Q: The target is a DUF6970 domain-containing protein from bacteria: MYRLGILVFFLLLAGCSSGTQSENPKWVDRMIHQFESEPVGNPPQSIWRYEYQGQIVYYVPPQCCDQFSSLYDAGGDVICAPDGGLTGSGDGRCKDFISQRTAETLIWEDPGTR

The starting binder is a nanobody: QVQLQESGGGLVQPGGSLRLSCAASGSISDAYSVGWYRQAPGKQREPVAISVGESHTEYAEPVKGRFTISRDNAQNKVYLQMNSLKPEDTAVYYCWLQLPGTPVPSWGQGTQVTVSS

Predicted starting complex, target first:
Amino acid sequence: MYRLGILVFFLLLAGCSSGTQSENPKWVDRMIHQFESEPVGNPPQSIWRYEYQGQIVYYVPPQCCDQFSSLYDAGGDVICAPDGGLTGSGDGRCKDFISQRTAETLIWEDPGTR
Amino acid sequence: QVQLQESGGGLVQPGGSLRLSCAASGSISDAYSVGWYRQAPGKQREPVAISVGESHTEYAEPVKGRFTISRDNAQNKVYLQMNSLKPEDTAVYYCWLQLPGTPVPSWGQGTQVTVSS
């Protein structure tokens, strides 16, 4: 008499991407190190990742006062200034960034203690 | 790390003109944005003129129509033409530059502009 042992192995680790997809591009890590080597910004600096127009982009909010924000592509090239500047409206090249961005992720925030 | 050095400041009478120059220590042909800020005695540093991308310029309201920012990427220079100068334009003027791939702007050391009779 044979016994059929059906071993249902294994919960599929579906989408457990925390270890391999969470690494920043090297240029982002360099930017973090640069910020950490400077006085705390006003407001404290931060770096955010979004999806925008089918691309991964990185956003650095504007500093006080009247400085431009920066929106970078995944390669570290500047796409536009979505906001900031003298009017707060950025450089006009990506006016729809705020309304169209998705998948908001905080990459790094200056803790402000130094 | 791009270093910036301003020049062209000085003493000028009201209604006069000056042209400030900012020399960058490396190529700025890929520079995303450049600007001029100023700081009067006892005041916070304030924007004067900002240029971003190839053709976008913005001016602080007190200087509109009198000041013109420009750049010469072949010479790695940024300029501020200042016309119709007033005593309230007296300040140290700073060049400012943000290049692609750098997260933080570079600042120059400043050049003094004094408008006085």

A: All structures here are computed, so every effect on binding is a prediction rather than a measurement.

Q: Numbering each chain sequentially, the first round changes the binder by D30G, A31V and Q98L. I claim this makes a better binder. Agree or disagree?

A: Disagree; it is predicted to bind worse. In CDR1, Asp30 and Ala31 have no lasting contact with the target, and Gln98 in CDR3 only grazes target Ser70. The variant cannot be placed reliably, and those sparse contacts don't explain why. The starting design remains the parent sequence.

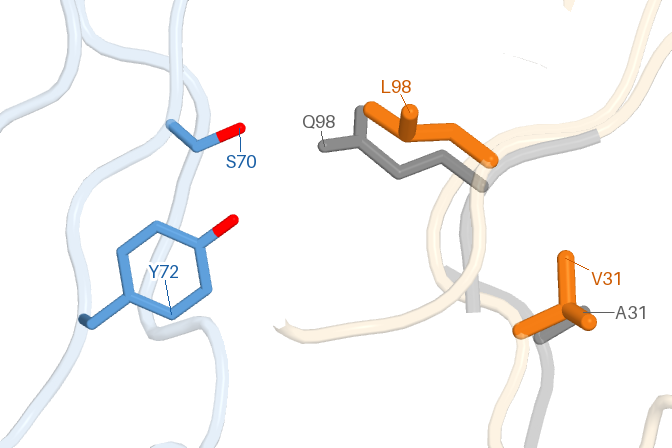
Binder changes Q98L and A31V with target Ser70 and Tyr72, showing old side chains in gray, new ones in orange and target residues in blue. Here and below, any dashes link polar atoms that lie close in one sampled model; only those that persist from model to model count as bonds in the text.

Q: Is E58Y with P103K expected to increase affinity?

A: No; a decrease is expected. Glu58 in CDR2 rests against target Phe68 and Leu86 and hydrogen-bonds to the Leu86 backbone, while Pro103 in CDR3 meets target Met31, Gln34 and Phe35. The variant has no dependable pose, so either change could be responsible.

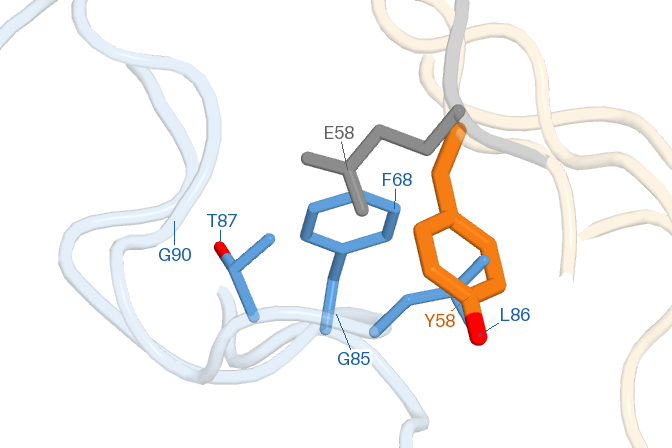
E58Y laid onto the earlier pose, with target Phe68, Leu86 and Thr87.

Q: How do P100R and P105G, both in CDR3, change affinity?

A: They probably raise it greatly, and this becomes the parent sequence. Pro100 brushes target Val78, and Arg100 only brushes Asp77 and Val78; Gly105 gives up proline's faint touch on target Gln67. Elsewhere, binder Trp96 gains packing on Gln67. Binder Tyr32 trades its contact with target Cys80 and hydrogen bonds to Ala81 and Asp91 for packing on Ser70 and a bond to the Ser69 backbone. Removing rigid prolines may let the loop settle differently.

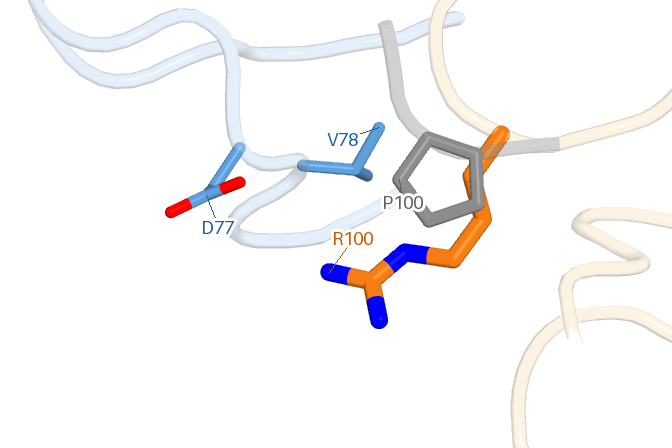
P100R beside target Asp77 and Val78.

Q: My claim is that the I50D, R100Y variant beats this new parent. Do you agree?

A: I disagree; modelled binding is weaker. Ile50 in CDR2 lies against target Asp66 and Phe68, whereas Asp50 keeps only Phe68, perhaps because a carboxylate is unwelcome near Asp66. Tyr100 sits more firmly on target Val78 than arginine does, but framework Tyr37 loses its hydrogen bond to the target's Cys65 backbone.

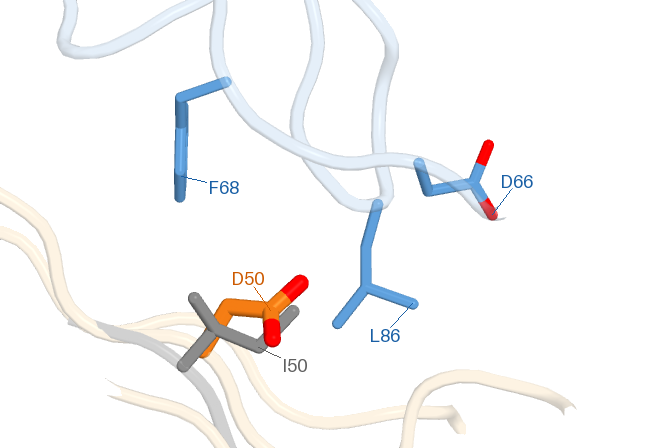
I50D among target Asp66, Phe68 and Leu86.

Q: Should H56F and E58V in CDR2 increase affinity?

A: No; a large decrease is expected, with no convincing pose. Binder His56 contacts target Phe68 and Asp91 and hydrogen-bonds to the Gly90 backbone, as binder Glu58 does to the Leu86 backbone. Neither hydrophobic replacement can make such bonds, which suggests this target loop needs polar partners.

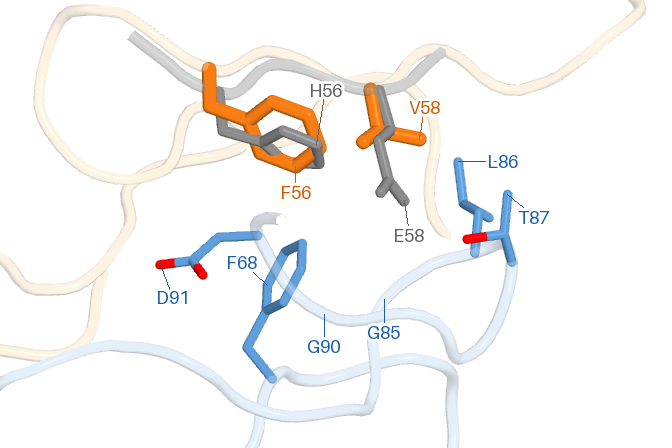
E58V and H56F laid onto the earlier pose, with target Phe68, Leu86, Gly90 and Asp91.

Q: What do Y32F and R100N do to affinity?

A: They probably lower it. Tyr32 in CDR1 touches target Ser70 and Val78 and bonds to the Ser69 backbone. Phenylalanine, lacking the hydroxyl, simply lies against Val78 and Cys80. Asn100 only skims target Val78, and binder Tyr37 again loses its bond to target Cys65.

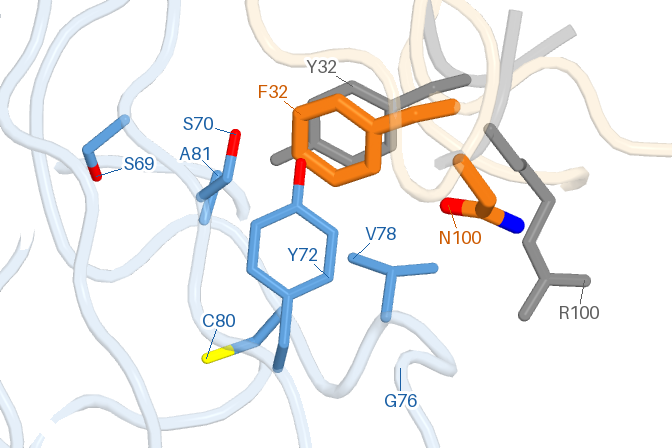
Y32F and R100N with target Ser69, Ser70, Val78 and Cys80.

Q: Suppose I say I50S with P103T improves on the parent sequence.

A: I agree; it is predicted to bind better, and both changes carry forward. Thr103 leaves proline's patch around target Phe35 to contact Gln63 and hydrogen-bond to Glu38 through both side chain and backbone, using donors that proline lacks. Ser50 gives up isoleucine's packing and only grazes target Phe68 and Leu86. Threonine's new bonds may help, but the two effects aren't separated.

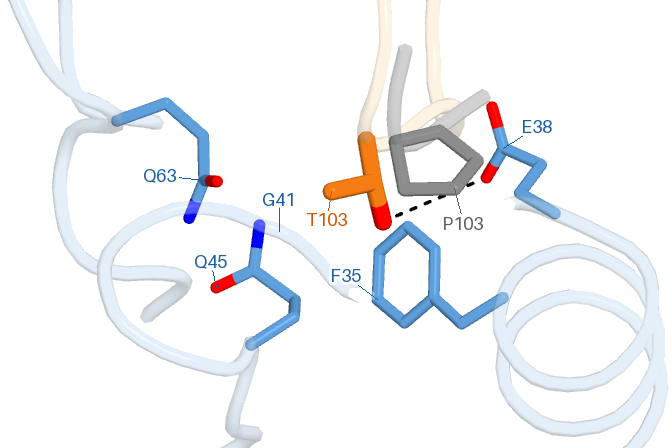
P103T with the old binder laid onto the new pose, near target Phe35, Glu38 and Gln63.

Q: Are S33G and H56R expected to increase affinity?

A: Yes, a large increase is expected, making this the parent sequence. Position 33 in CDR1 just brushes target Phe68 either way. Arg56 keeps the bond to the target's Gly90 backbone but drops histidine's packing. The pose also shifts: binder Tyr32 leaves target Ser69, hydrogen-bonds to Ser70 and gains Phe68 and Ala81. A flexible glycine next door and arginine's longer reach might together permit that move.

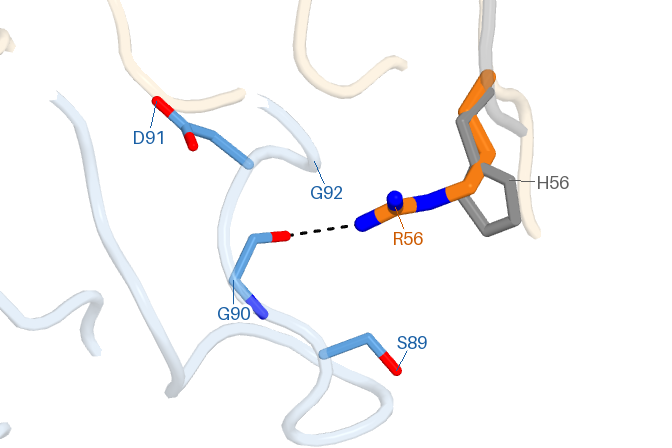
H56R with the old binder laid onto the new pose, near target Ser89, Gly90 and Asp91.

Q: How does T57I with V104L change affinity?

A: It probably leaves it about the same, so the parent stays. Position 57 in CDR2 makes no persistent contact as either residue. In CDR3, Leu104 keeps valine's contact with target Gln63 and also reaches Gln67, without evident benefit.

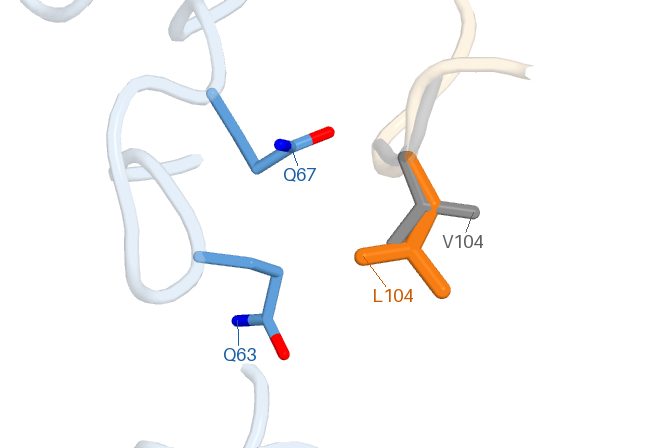
V104L beside target Gln63 and Gln67.

Q: Claim: the Y32W, E58R variant is a better binder than the parent. Agree or disagree?

A: Disagree; it is predicted to bind far worse and finds no reliable orientation. Binder Tyr32 nestles among target Phe68, Ser70, Val78, Ala81 and Asp91, where tryptophan may not reproduce its fit and its bond to Ser70. Binder Glu58 contacts target Leu86 and bonds to Thr87, and arginine there both lengthens the side chain and reverses the charge.

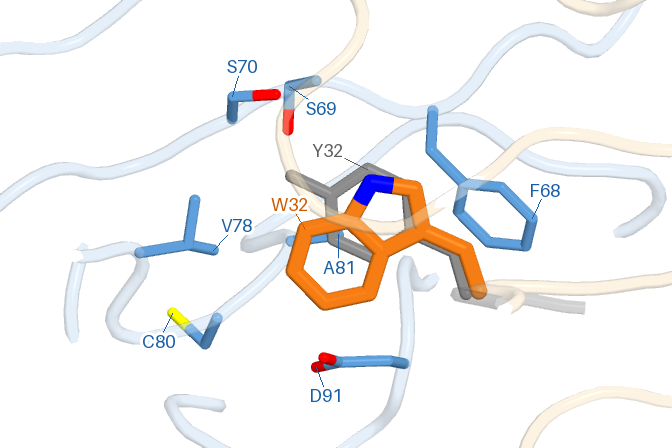
Y32W among target Phe68, Ser70, Val78, Ala81 and Asp91.

Q: Would you expect higher affinity from Y32F with R56F?

A: No, I expect a steep drop. Phe32 keeps most of the ring's packing but cannot bond to target Ser70. Phe56 loses arginine's bond to target Gly90 and finds nothing in its place. A salt bridge between binder Arg100 and target Asp91 disappears too, so the losses are mainly polar.

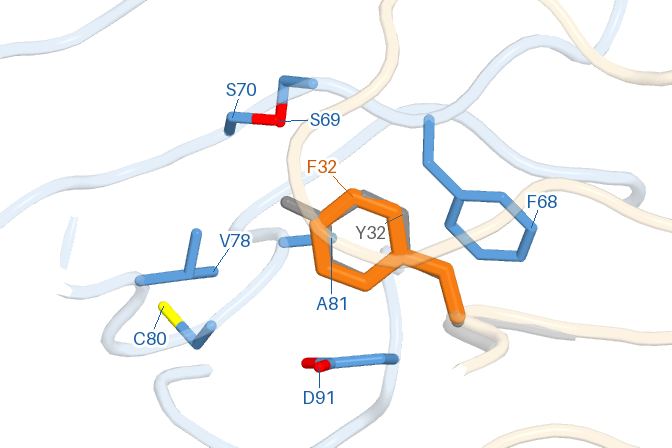
Y32F with target Phe68, Ser70, Val78 and Cys80.

Q: How do Y32H and S50H affect affinity?

A: They probably reduce it. The smaller His32 ring retains target Phe68 and Ala81 but loses Ser70, Val78 and Asp91. His50 reaches further than serine, contacting target Asp66, Gly85 and Leu86, and binder Glu58 gains a bond to the Leu86 backbone. Those gains apparently fail to compensate.

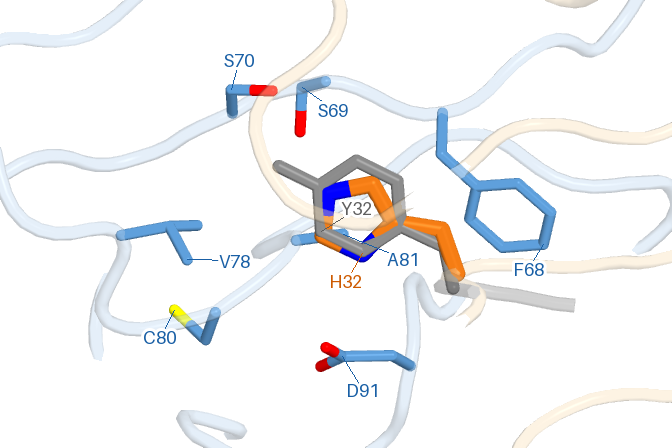
Y32H with target Phe68, Ser70, Val78 and Ala81.

Q: I propose that Y32L with G101L binds better than the parent. Agreed?

A: No; computed binding is far worse, and no trustworthy pose emerges. Leu32 has neither tyrosine's flat ring nor its hydroxyl for target Ser70. Gly101 in CDR3 hydrogen-bonds through its backbone to target Tyr72, and a bulky side chain could disturb the loop shape that allows this.

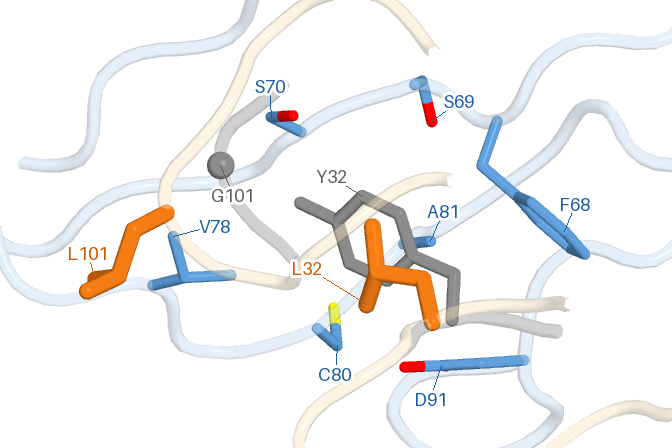
Y32L and G101L with target Phe68, Ser70 and Val78.

Q: Are D30N, S50I and T57I together expected to increase affinity?

A: Yes, an increase is expected, and all three enter the parent sequence. Positions 30 and 57 make no steady contact before or after, and the restored Ile50 lacks even serine's light touch on target Leu86, so direct contacts don't explain the gain. Elsewhere, binder Tyr32 adds target Cys80, and binder Tyr37 moves its hydrogen bond from target Asp66 to the Cys65 backbone. The effect may be indirect.

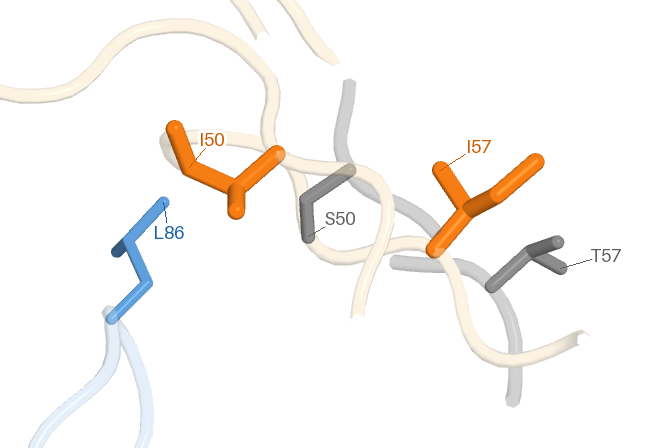
S50I and T57I with target Leu86.

Q: How does affinity respond to Y32S and G33S?

A: It probably falls sharply, and the binder's placement becomes uncertain. Ser32 keeps a hydroxyl but is presumably too short to fill tyrosine's site among target Phe68, Val78, Cys80 and Ala81. Ser33 also removes the glycine that skims target Phe68, so the blame may be shared.

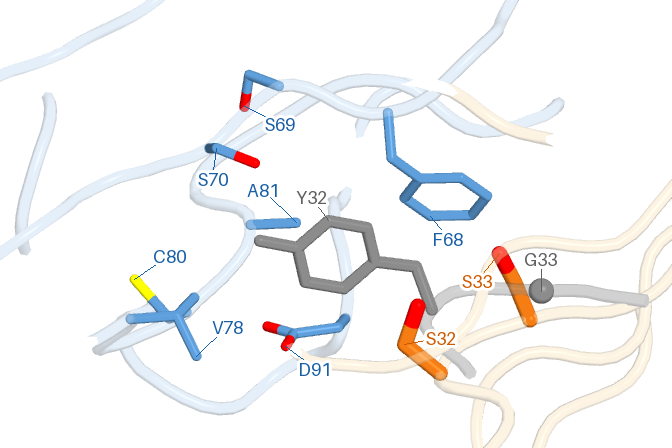
Y32S and G33S laid onto the earlier pose, with target Phe68, Ser70, Val78 and Ala81.

Q: Claim: I57T with T103P makes a better binder. Agree or disagree?

A: Disagree; it is predicted to be about equal, and the parent is kept. Position 57 still has no regular partner. In this parent, Thr103 rests on target Phe35 and Val60 with no bonds to Glu38, and Pro103 retains Phe35, which may be why so little changes.

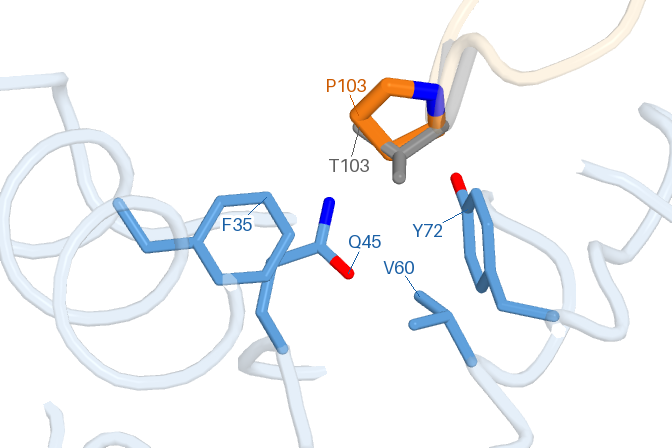
T103P near target Phe35, Gln45, Val60 and Tyr72.

Q: Is Y32F with R100P expected to raise affinity?

A: No; a decrease is expected. Phe32 touches the same target residues as tyrosine but loses the hydrogen bond to Ser70. Arg100 lies against target Arg93 despite their like charges, whereas Pro100 sits on target Val78. The missing hydroxyl, a stiffer CDR3 or both may outweigh any relief from repulsion.

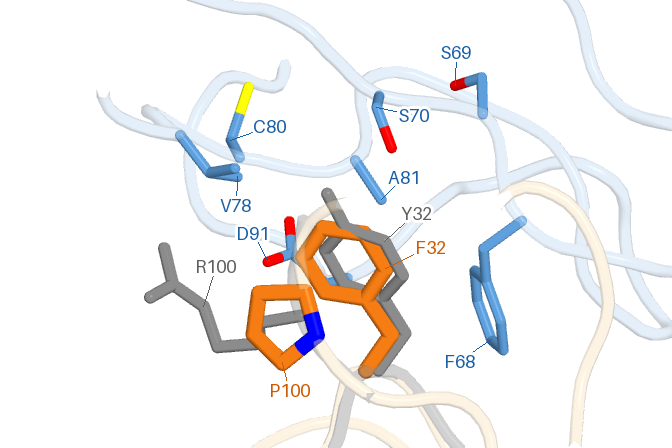
Y32F and R100P with target Phe68, Ser70, Val78 and Asp91.

Q: Which design comes out best overall?

A: The one carrying D30N, S33G, H56R, T57I, P100R, P103T and P105G, with position 50 back at isoleucine. It is predicted to bind far better than the start, with a confidently modelled interface.

Its sequence is: QVQLQESGGGLVQPGGSLRLSCAASGSISNAYGVGWYRQAPGKQREPVAISVGESRIEYAEPVKGRFTISRDNAQNKVYLQMNSLKPEDTAVYYCWLQLRGTTVGSWGQGTQVTVSS

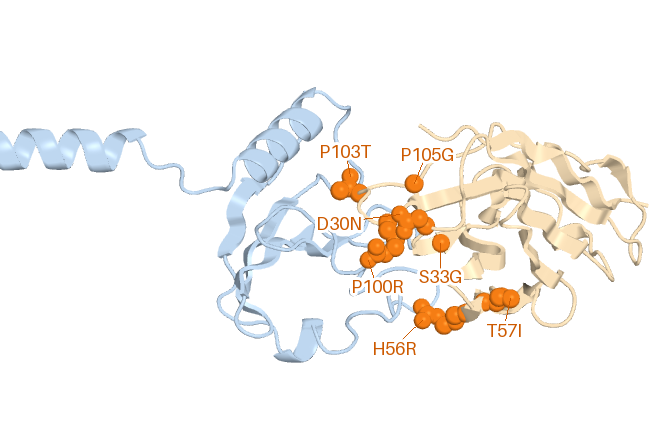
The final complex, with the target pale blue, the binder pale orange and side chains that differ from the start as orange spheres.

Q: What does this target want from a binder?

A: The predictions favor tyrosine at binder position 32, its ring among target Phe68, Val78, Cys80 and Ala81 and its hydroxyl bonded to Ser70, with glycine beside it at 33. In CDR2 they favor polar side chains that bond to the target's loop: Arg56 to Gly90, and Glu58 to Leu86 and Thr87. Framework Tyr37 and Pro47 cover target Cys65, Asp66 and Leu86.

In CDR3 they favor Arg100 and Gly105 over a pair of prolines. Binder Trp96 and Gln98 engage target Gln67 and Phe68, while the loop's backbone bonds to target Gln67, Ser70 and Tyr72. Binder positions 57, 103 and 104 appear more tolerant.

The predictions discourage replacing binder Tyr32 or Glu58, or placing phenylalanine at 56, aspartate at 50 or leucine at 101. Because every round combines changes, each of these single-position preferences is an inference.